User: What chemical problem does this site pose for a nanobody? The target is a GreA/GreB transcription elongation factor C-terminal domain-containing protein from Thalassotalea.

Target sequence: MDISQKKTVKQALLVQLANALEAAKQAAKNAHLAAIDDQSVAETQYDTLAIEASYLAEGHSRRVNELSLAMSQVSNLIIEPHHTIAMASLIQLASQEHHYFISPAGGGLTIKADIQTTIIITPSSPIGAALMGKEEGDEVIVSIGENNMHDEIISIV

Starting nanobody: QVQLQESGGGLVQAGDSLRLSCTTSGSSLSDLGVGWFRQAPGEEREFGASINWNGNTNYADSVKGRFTISRDNAKNTVYLQMNSLKAEDTAVYYCAARKINLFDDEDDFDYWGQGTQVTVSS

This is the structural model for those sequences.
Amino acid sequence: MDISQKKTVKQALLVQLANALEAAKQAAKNAHLAAIDDQSVAETQYDTLAIEASYLAEGHSRRVNELSLAMSQVSNLIIEPHHTIAMASLIQLASQEHHYFISPAGGGLTIKADIQTTIIITPSSPIGAALMGKEEGDEVIVSIGENNMHDEIISIV
Amino acid sequence: QVQLQESGGGLVQAGDSLRLSCTTSGSSLSDLGVGWFRQAPGEEREFGASINWNGNTNYADSVKGRFTISRDNAKNTVYLQMNSLKAEDTAVYYCAARKINLFDDEDDFDYWGQGTQVTVSS
């Protein structure tokens, strides 16, 4: 792993977030238009549908704001080599073919660049919390209910 | 299916305390992020407090310092201790939950309780 792979992951993450943001903007617009359009229909059940459409539009506007913040946070990440796992670390574990990237946002997203897959994780996610502050050669142990993960950190950049 | 059941709502005087309970079923509480939301008449539902899989808590500014969220995994119950109640705290309080995955700690709350009314008279 090298610093150029880390830059590639950051850029690919920004692309995925940008696509999600555009989808959220379109969804908010469509829900808003549906709420306005229902004004021409009379009856009590029409009022219920208009209320539901307005609620969906509100949810999409919050999602738009959340994704805008996420893009700003990721865009501002400083890409530099790391020896101790921190925000913007790229990590390889011994038992996994994919890498992990510590990001302030986009947890759970999968980045595919060339032949390498990277899973985005946040510092507060179960695996992220277990990795933060660790160094090469350290063990990582994560337990959620009955699920357990036990692995070793072999590379950090 | 995760199911949530709220209890502990009622009528109290300004300055009083009240404790809400949210009992979970269908999943272990250690697999859940749980939050309390509230909705006053004519207003949008707003976030109050949350507690995540690792016990980390988060509070809205309007309740910080007065409300405390906690959990008892053995009883599958999350509590909201509400102190120094004000008339502005009058609302229907909803418990909400989300399932935790290994890689993501920030999903929308998918499971909701029926709500419990809290009324604070001046």
């Amino acid at each position: 792993m090298d610093i150029s792979q880390k830059k590639t992951v950051k850029q690919a993450l920004l692309v995925q977030l940008a696509n999600a943001l555009e989808a959220a903007k379109q969804a908010a617009k469509n829900a808003h238009l549906a709420a306005i359009d229902d004004q021409s229909v009379a009856e009590t059940q029409y009022d219920t549908l208009a209320i539901e459409a307005s609620y969906l539009a509100e949810g999409h506007s919050r999602r738009v704001n959340e994704l805008s913040l996420a893009m700003s946070q990721v865009s501002n990440l400083i890409i530099e080599p790391h020896h101790t796992i921190a925000m913007a670390s790229l990590i390889q574990l011994a038992s996994q073919e994919h890498h992990y990237f510590i990001s302030p946002a986009g947890g759970g997203l999968t980045i595919k660049a060339d032949i390498q897959t990277t899973i985005i994780i946040t510092p507060s996610s179960p695996i992220g919390a277990a990795l933060m502050g660790k160094e090469e050669g350290d063990e990582v142990i994560v337990s959620i209910g009955e699920n357990n993960m036990h692995d070793e950190i072999i590379s950090i950049v | 299916q995760v199911q949530l059941q709220e209890s502990g709502g009622g009528l109290v005087q300004a300055g009083d305390s009240l404790r809400l309970s949210c009992t979970t079923s269908g999943s272990s509480l250690s697999d859940l992020g749980v939050g309390w939301f509230r909705q006053a008449p004519g207003e949008e539902r707003e976030f109050g407090a949350s507690i995540n899989w690792n016990g980390n808590t988060n509070y809205a500014d309007s309740v910080k310092g007065r409300f405390t969220i906690s959990r008892d995994n053995a009883k599958n119950t999350v509590y909201l201790q509400m102190n120094s109640l004000k008339a502005e705290d009058t609302a229907v309080y909803y418990c909400a939950a989300r399932k935790i995955n290994l890689f993501d700690d920030e999903d929308d709350f998918d499971y909701w309780g029926q709500g419990t009314q809290v009324t604070v008279s001046s």

Model: The site mixes hydrophobic side chains, which need covering, with polar backbone and serines, which need partners once water leaves. With both chains numbered sequentially, binder Phe103 lies against target Tyr100, Ile119, Ile121 and Ile127, while binder Trp53 covers target Ser125, Pro126 and Ala129. All structures and effects here are computed, and none is confirmed by experiment.

User: What does D31R+L102I+F103Y do?

Model: It is predicted to destabilize the complex greatly, leaving no reliable pose. Originally, binder Asp31 hydrogen-bonds to the backbone of target Gly145, and binder Leu102 pairs backbones with target Ile127. Arginine reverses a charge, isoleucine moves a branch toward the backbone, and tyrosine adds a hydroxyl, but their effects cannot be separated.

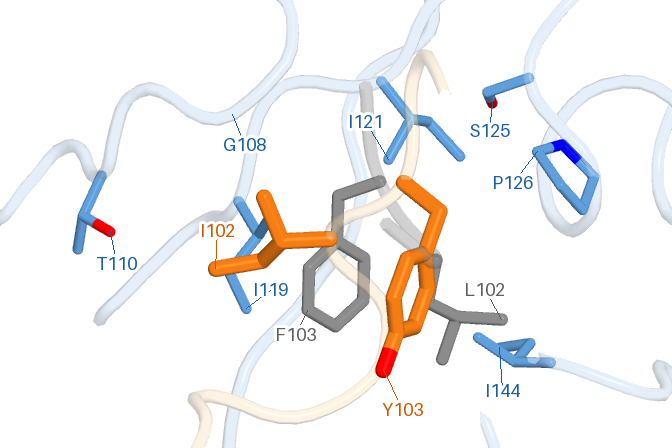
F103Y and L102I near target Ile119, Ile121 and Pro126, with old side chains gray, new ones orange and target residues blue. Dashes in these pictures mark polar contacts in a single prediction; some don't hold up in repeat predictions, and the text doesn't count them.

User: And F103Y+E106P?

Model: Predicted affinity increases, and this becomes the working design. In CDR3, binder Tyr103 keeps the ring's contacts, adds target Gly108 and pairs backbones with target Thr122. Binder Leu102 loses target Val142 and Ile144, while binder Ile100 picks up Ile144. Binder Glu44 also leaves target Glu58, a like charge. Position 106 has no lasting contact either way, though proline may stiffen the loop. Either substitution could be responsible.

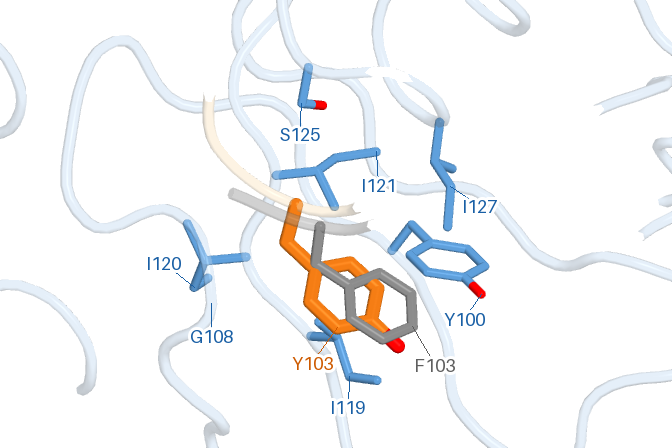
F103Y beside target Tyr100, Gly108, Ile119, Ile121 and Ile127.

User: What about Y103D+D104I+D105E?

Model: Predicted affinity is far lower, and the binder cannot be placed with confidence. The variant puts a charge where the ring meets the target's isoleucines and removes the side chain of binder Asp104, a residue that hydrogen-bonds to target Thr122. It also lengthens binder Asp105, beside target Ser124. Each is a plausible cost.

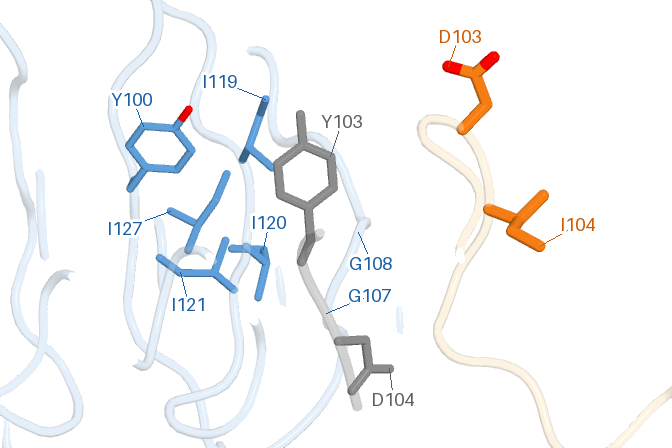
Y103D and D104I, overlaid on the earlier pose, near target Tyr100, Gly107 and Ile121.

User: How does S30D+D31S+D104S fare?

Model: It is predicted to be highly damaging, with no dependable pose. Binder Ser30 and Asp31, in CDR1, only graze target Ile144 and Gly145. Shortening binder Asp104, which rests on target Gly107 and bonds to Thr122, may therefore matter more.

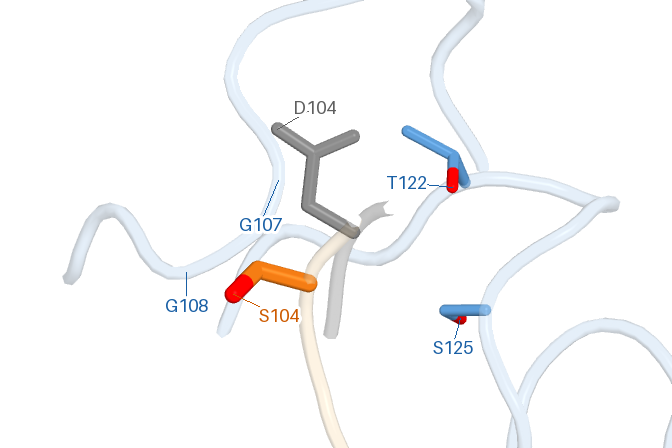
D104S near target Gly107, Gly108 and Thr122.

User: What happens with Y103R+D104N?

Model: Predicted affinity decreases sharply, and no convincing pose emerges. Arginine brings a flexible, charged side chain to the hydrophobic patch that binder Tyr103 covers, probably a poor match. Asparagine keeps roughly the shape of Asp104 without its charge.

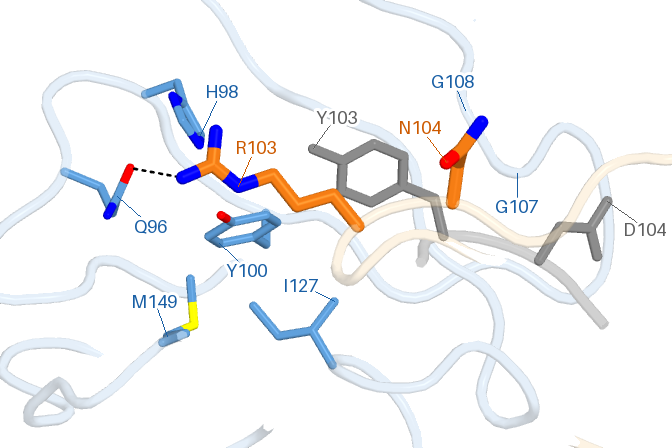
Y103R and D104N near target Tyr100, Gly107 and Ile127.

User: And D31I+W53Q?

Model: The pair is predicted to be strongly deleterious, and the pose becomes uncertain. Binder Asp31 has only glancing contacts, whereas Trp53, in CDR2, rests on target Pro126 and Ile144. Smaller, polar glutamine likely covers them less well.

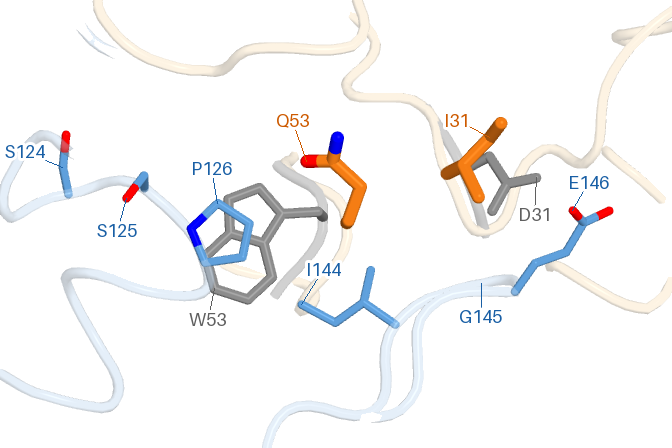
W53Q and D31I, overlaid on the earlier pose, near target Pro126, Ile144 and Glu146.

User: What comes of G33A+V34G+D107P?

Model: This variant is predicted to stabilize the complex and is carried forward as the working design. None of these binder positions holds a consistent contact before or after, so contacts do not explain the gain. A change in the shape or flexibility of CDR1 or CDR3 is possible.

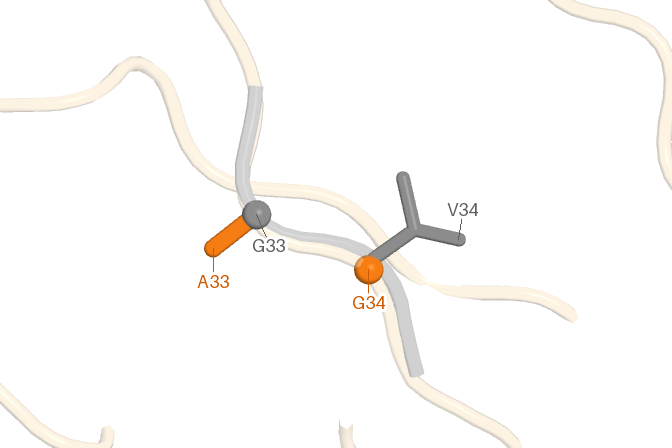
G33A and V34G, with no target residue close enough to draw.

User: How about D31N+D108N?

Model: It is predicted to be neutral, so the working design stands. Binder Asp31 and Asp108 sit near the like charges of target Glu146 and Glu66, respectively. Asn31 instead hydrogen-bonds to the Glu146 backbone, and Asn108 makes no persistent contact. Relieving these repulsions brings no net gain, perhaps because water screens them.

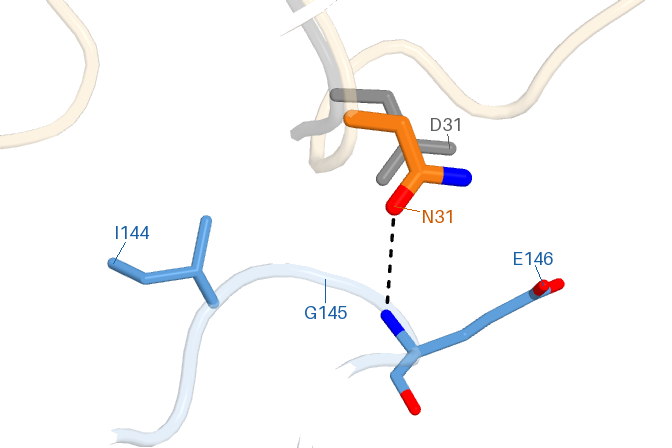
D31N beside target Ile144, Gly145 and Glu146.

User: What does S30V+D105E do?

Model: Predicted affinity is lower. Binder Val30 brushes target Ile144 and Gly145 just as serine does. Binder Asp105 sits against target Ser124, but Glu105 only skims Ser124 and Thr122. The charge is unchanged, so the extra methylene may spoil a close fit.

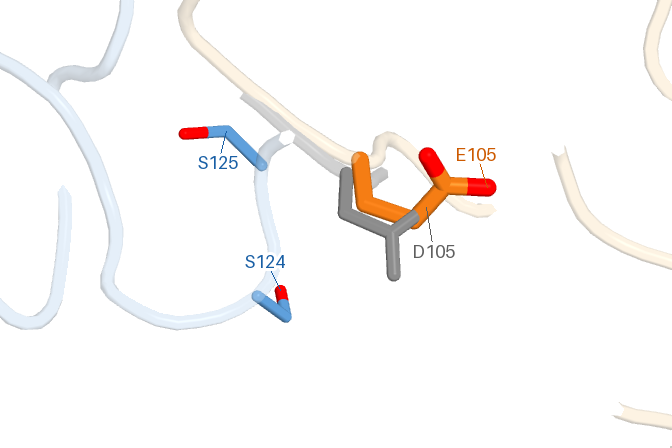
D105E beside target Ser124 and Ser125.

User: And Y103D+D104Y?

Model: It is predicted to destabilize the complex severely. Binder Asp103 keeps the backbone pairing with target Thr122, gains a backbone bond to Ser125 and still touches Ile119 and Ile121, but loses Tyr100, Gly108 and Ile127. Binder Tyr104 lies on target Gly107 and Gly108 without Asp104's bond to Thr122. Apparently, a ring one position along cannot replace these interactions.

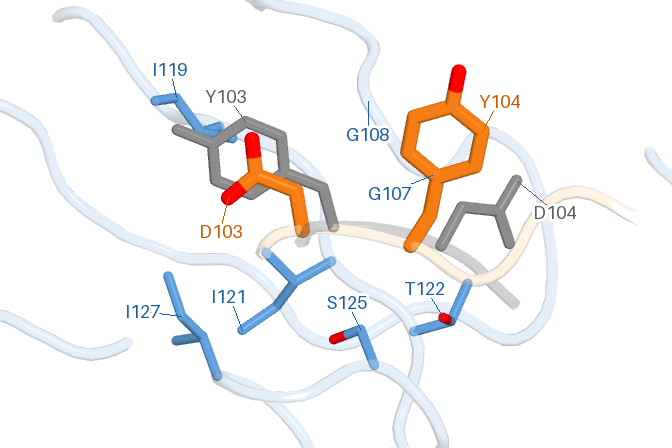
Y103D and D104Y near target Gly107, Ile119, Ile121 and Thr122.

User: What about W53L+Y103F+D105S?

Model: A large decrease in affinity is predicted, with no trustworthy pose. Phenylalanine occupies the patch in the starting design, so suspicion falls more on the other two substitutions. Leucine cannot reproduce binder Trp53's hydrogen bond to the backbone of target Ser124, and serine shortens binder Asp105, which touches that same residue.

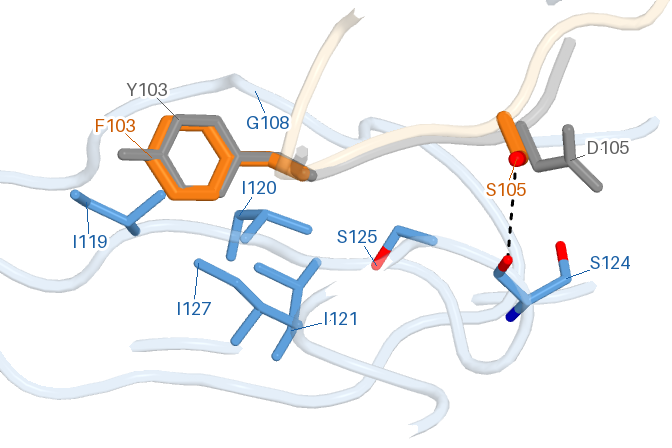
Y103F and D105S near target Ile119, Ile121 and Ser124.

User: How does I100N+L102S fare?

Model: It is predicted to be very damaging, and the binder's placement is unresolved. Binder Ile100 contacts target Ile144, while binder Leu102 nestles against target Pro126, Ile127 and Asn147, with backbone bonds to Ser125 and Ile127. Polar replacements probably leave this largely nonpolar surface poorly covered.

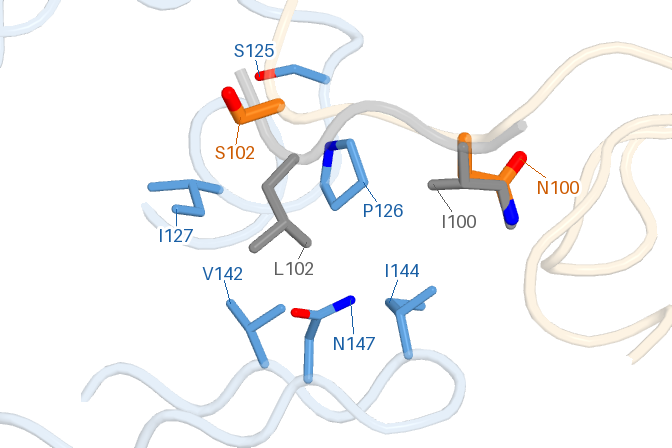
L102S and I100N, overlaid on the earlier pose, near target Pro126, Ile127 and Ile144.

User: And I100L+Y103T?

Model: Predicted affinity falls steeply, with no reliable pose. Leucine preserves the hydrophobicity of binder Ile100 beside target Ile144. Threonine is the more drastic change, likely too short to span the patch under binder Tyr103.

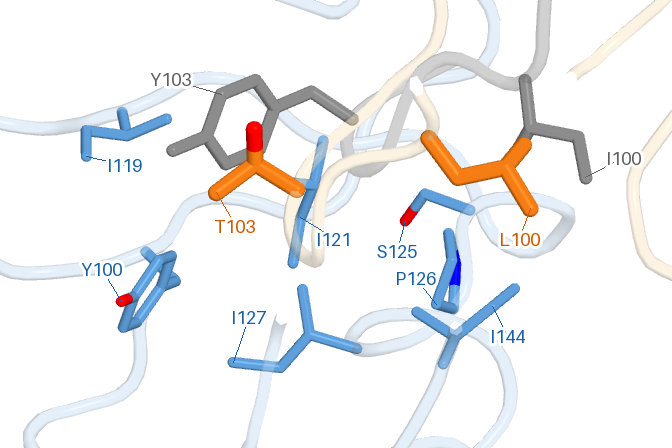
Y103T and I100L near target Tyr100, Ile119, Ile121 and Ile144.

User: What happens with W53M+Y103V+D104L?

Model: The combination is predicted to be heavily deleterious, and its pose is in doubt. It removes both of the binder's interface rings and the carboxylate near target Thr122. All three replacements are hydrophobic, which suggests that hydrophobicity cannot stand in for shape and hydrogen bonding.

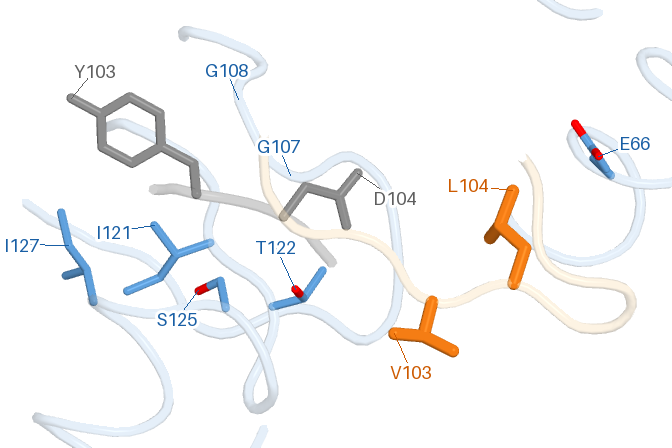
Y103V and D104L, overlaid on the earlier pose, near target Gly107, Ile121 and Thr122.

User: What does S30G+I100M do?

Model: Predicted affinity decreases. Binder Gly30 still grazes target Ile144 but loses Gly145. Binder Met100 keeps isoleucine's contact with target Ile144 and adds Pro126 and Asn147. The wider reach does not explain the loss, though both new residues are more flexible and may cost more to hold in place.

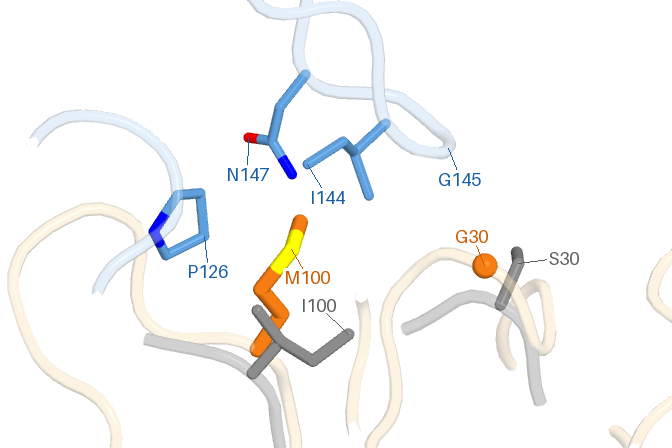
I100M and S30G near target Pro126, Ile144, Gly145 and Asn147.

User: And W53L+D104S?

Model: Predicted affinity is much lower. Binder Leu53 touches only target Ile144 and Gly145, giving up tryptophan's bond to Ser124 and its cover of Ser125, Pro126 and Ala129. Binder Ser104 stays on target Gly107 but loses the Thr122 bond, and binder Asp105 leaves target Ser124. The grip on this target loop appears to loosen from both sides.

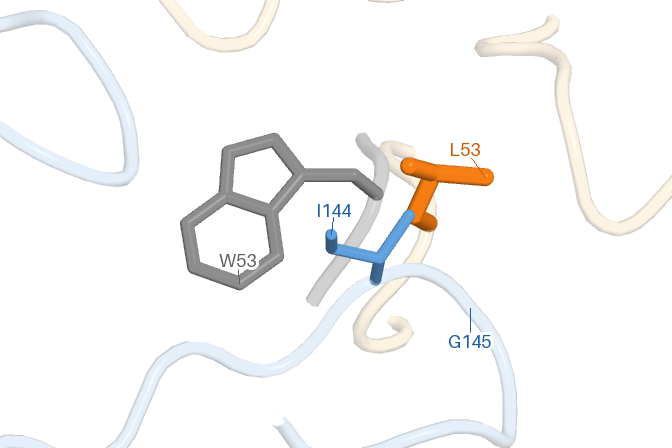
W53L near target Ile144 and Gly145, with the old binder overlaid on the new pose.

User: What about W53I+L102I+D105L?

Model: It is predicted to destabilize the complex greatly, and no credible pose remains. The binder loses the Trp53 ring and the Asp105 carboxylate, both beside target Ser124. L102I also appears in an earlier variant with a large predicted loss, so branching may hinder backbone pairing with target Ile127, but it is never tested alone.

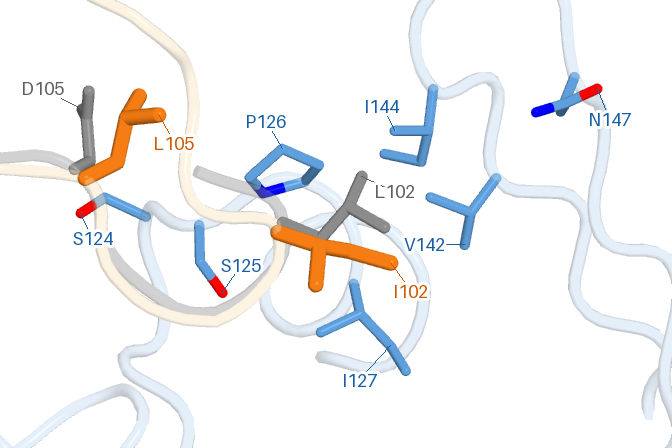
L102I and D105L near target Ser124, Pro126 and Ile127.

User: Which design is best overall?

Model: The one carrying G33A+V34G+F103Y+E106P+D107P. Its predicted affinity is far higher than the starting design's, and its modelled interface is moderately confident.

Final sequence: QVQLQESGGGLVQAGDSLRLSCTTSGSSLSDLAGGWFRQAPGEEREFGASINWNGNTNYADSVKGRFTISRDNAKNTVYLQMNSLKAEDTAVYYCAARKINLYDDPPDFDYWGQGTQVTVSS

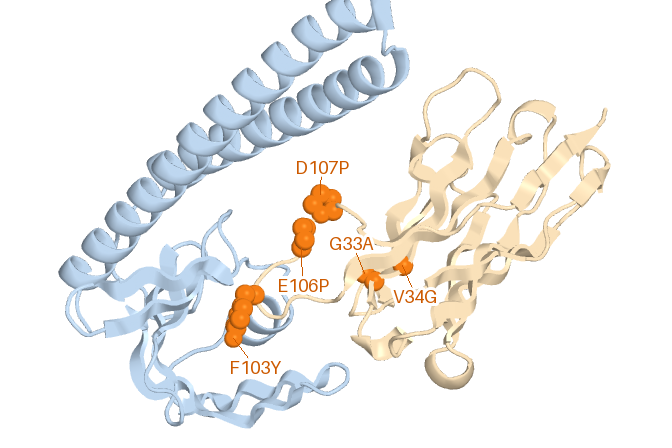
The final complex, target pale blue and binder pale orange, with side chains that differ from the start as orange spheres.

User: What does this target want from a binder?

Model: The predictions favor an aromatic ring at binder position 103, tyrosine in the best design, over target Tyr100, Ile119, Ile121 and Ile127. They favor tryptophan at binder 53, covering target Pro126 and bonding to the Ser124 backbone. Binder Leu102 and Ile100 supply nonpolar cover, and the backbones of 102 and 103 pair with target Ile127 and Thr122. Short acidic side chains at binder 104 and 105 suit target Thr122 and Ser124.

Away from the interface, prolines at binder 106 and 107, with Ala33 and Gly34, accompany the predicted gains, while neutralizing Asp31 and Asp108 together makes little difference. The predictions argue against replacing either ring with a nonaromatic side chain, making binder 100 and 102 polar, or swapping out the aspartates at 104 and 105. Because every variant combines substitutions, each of these preferences is an inference.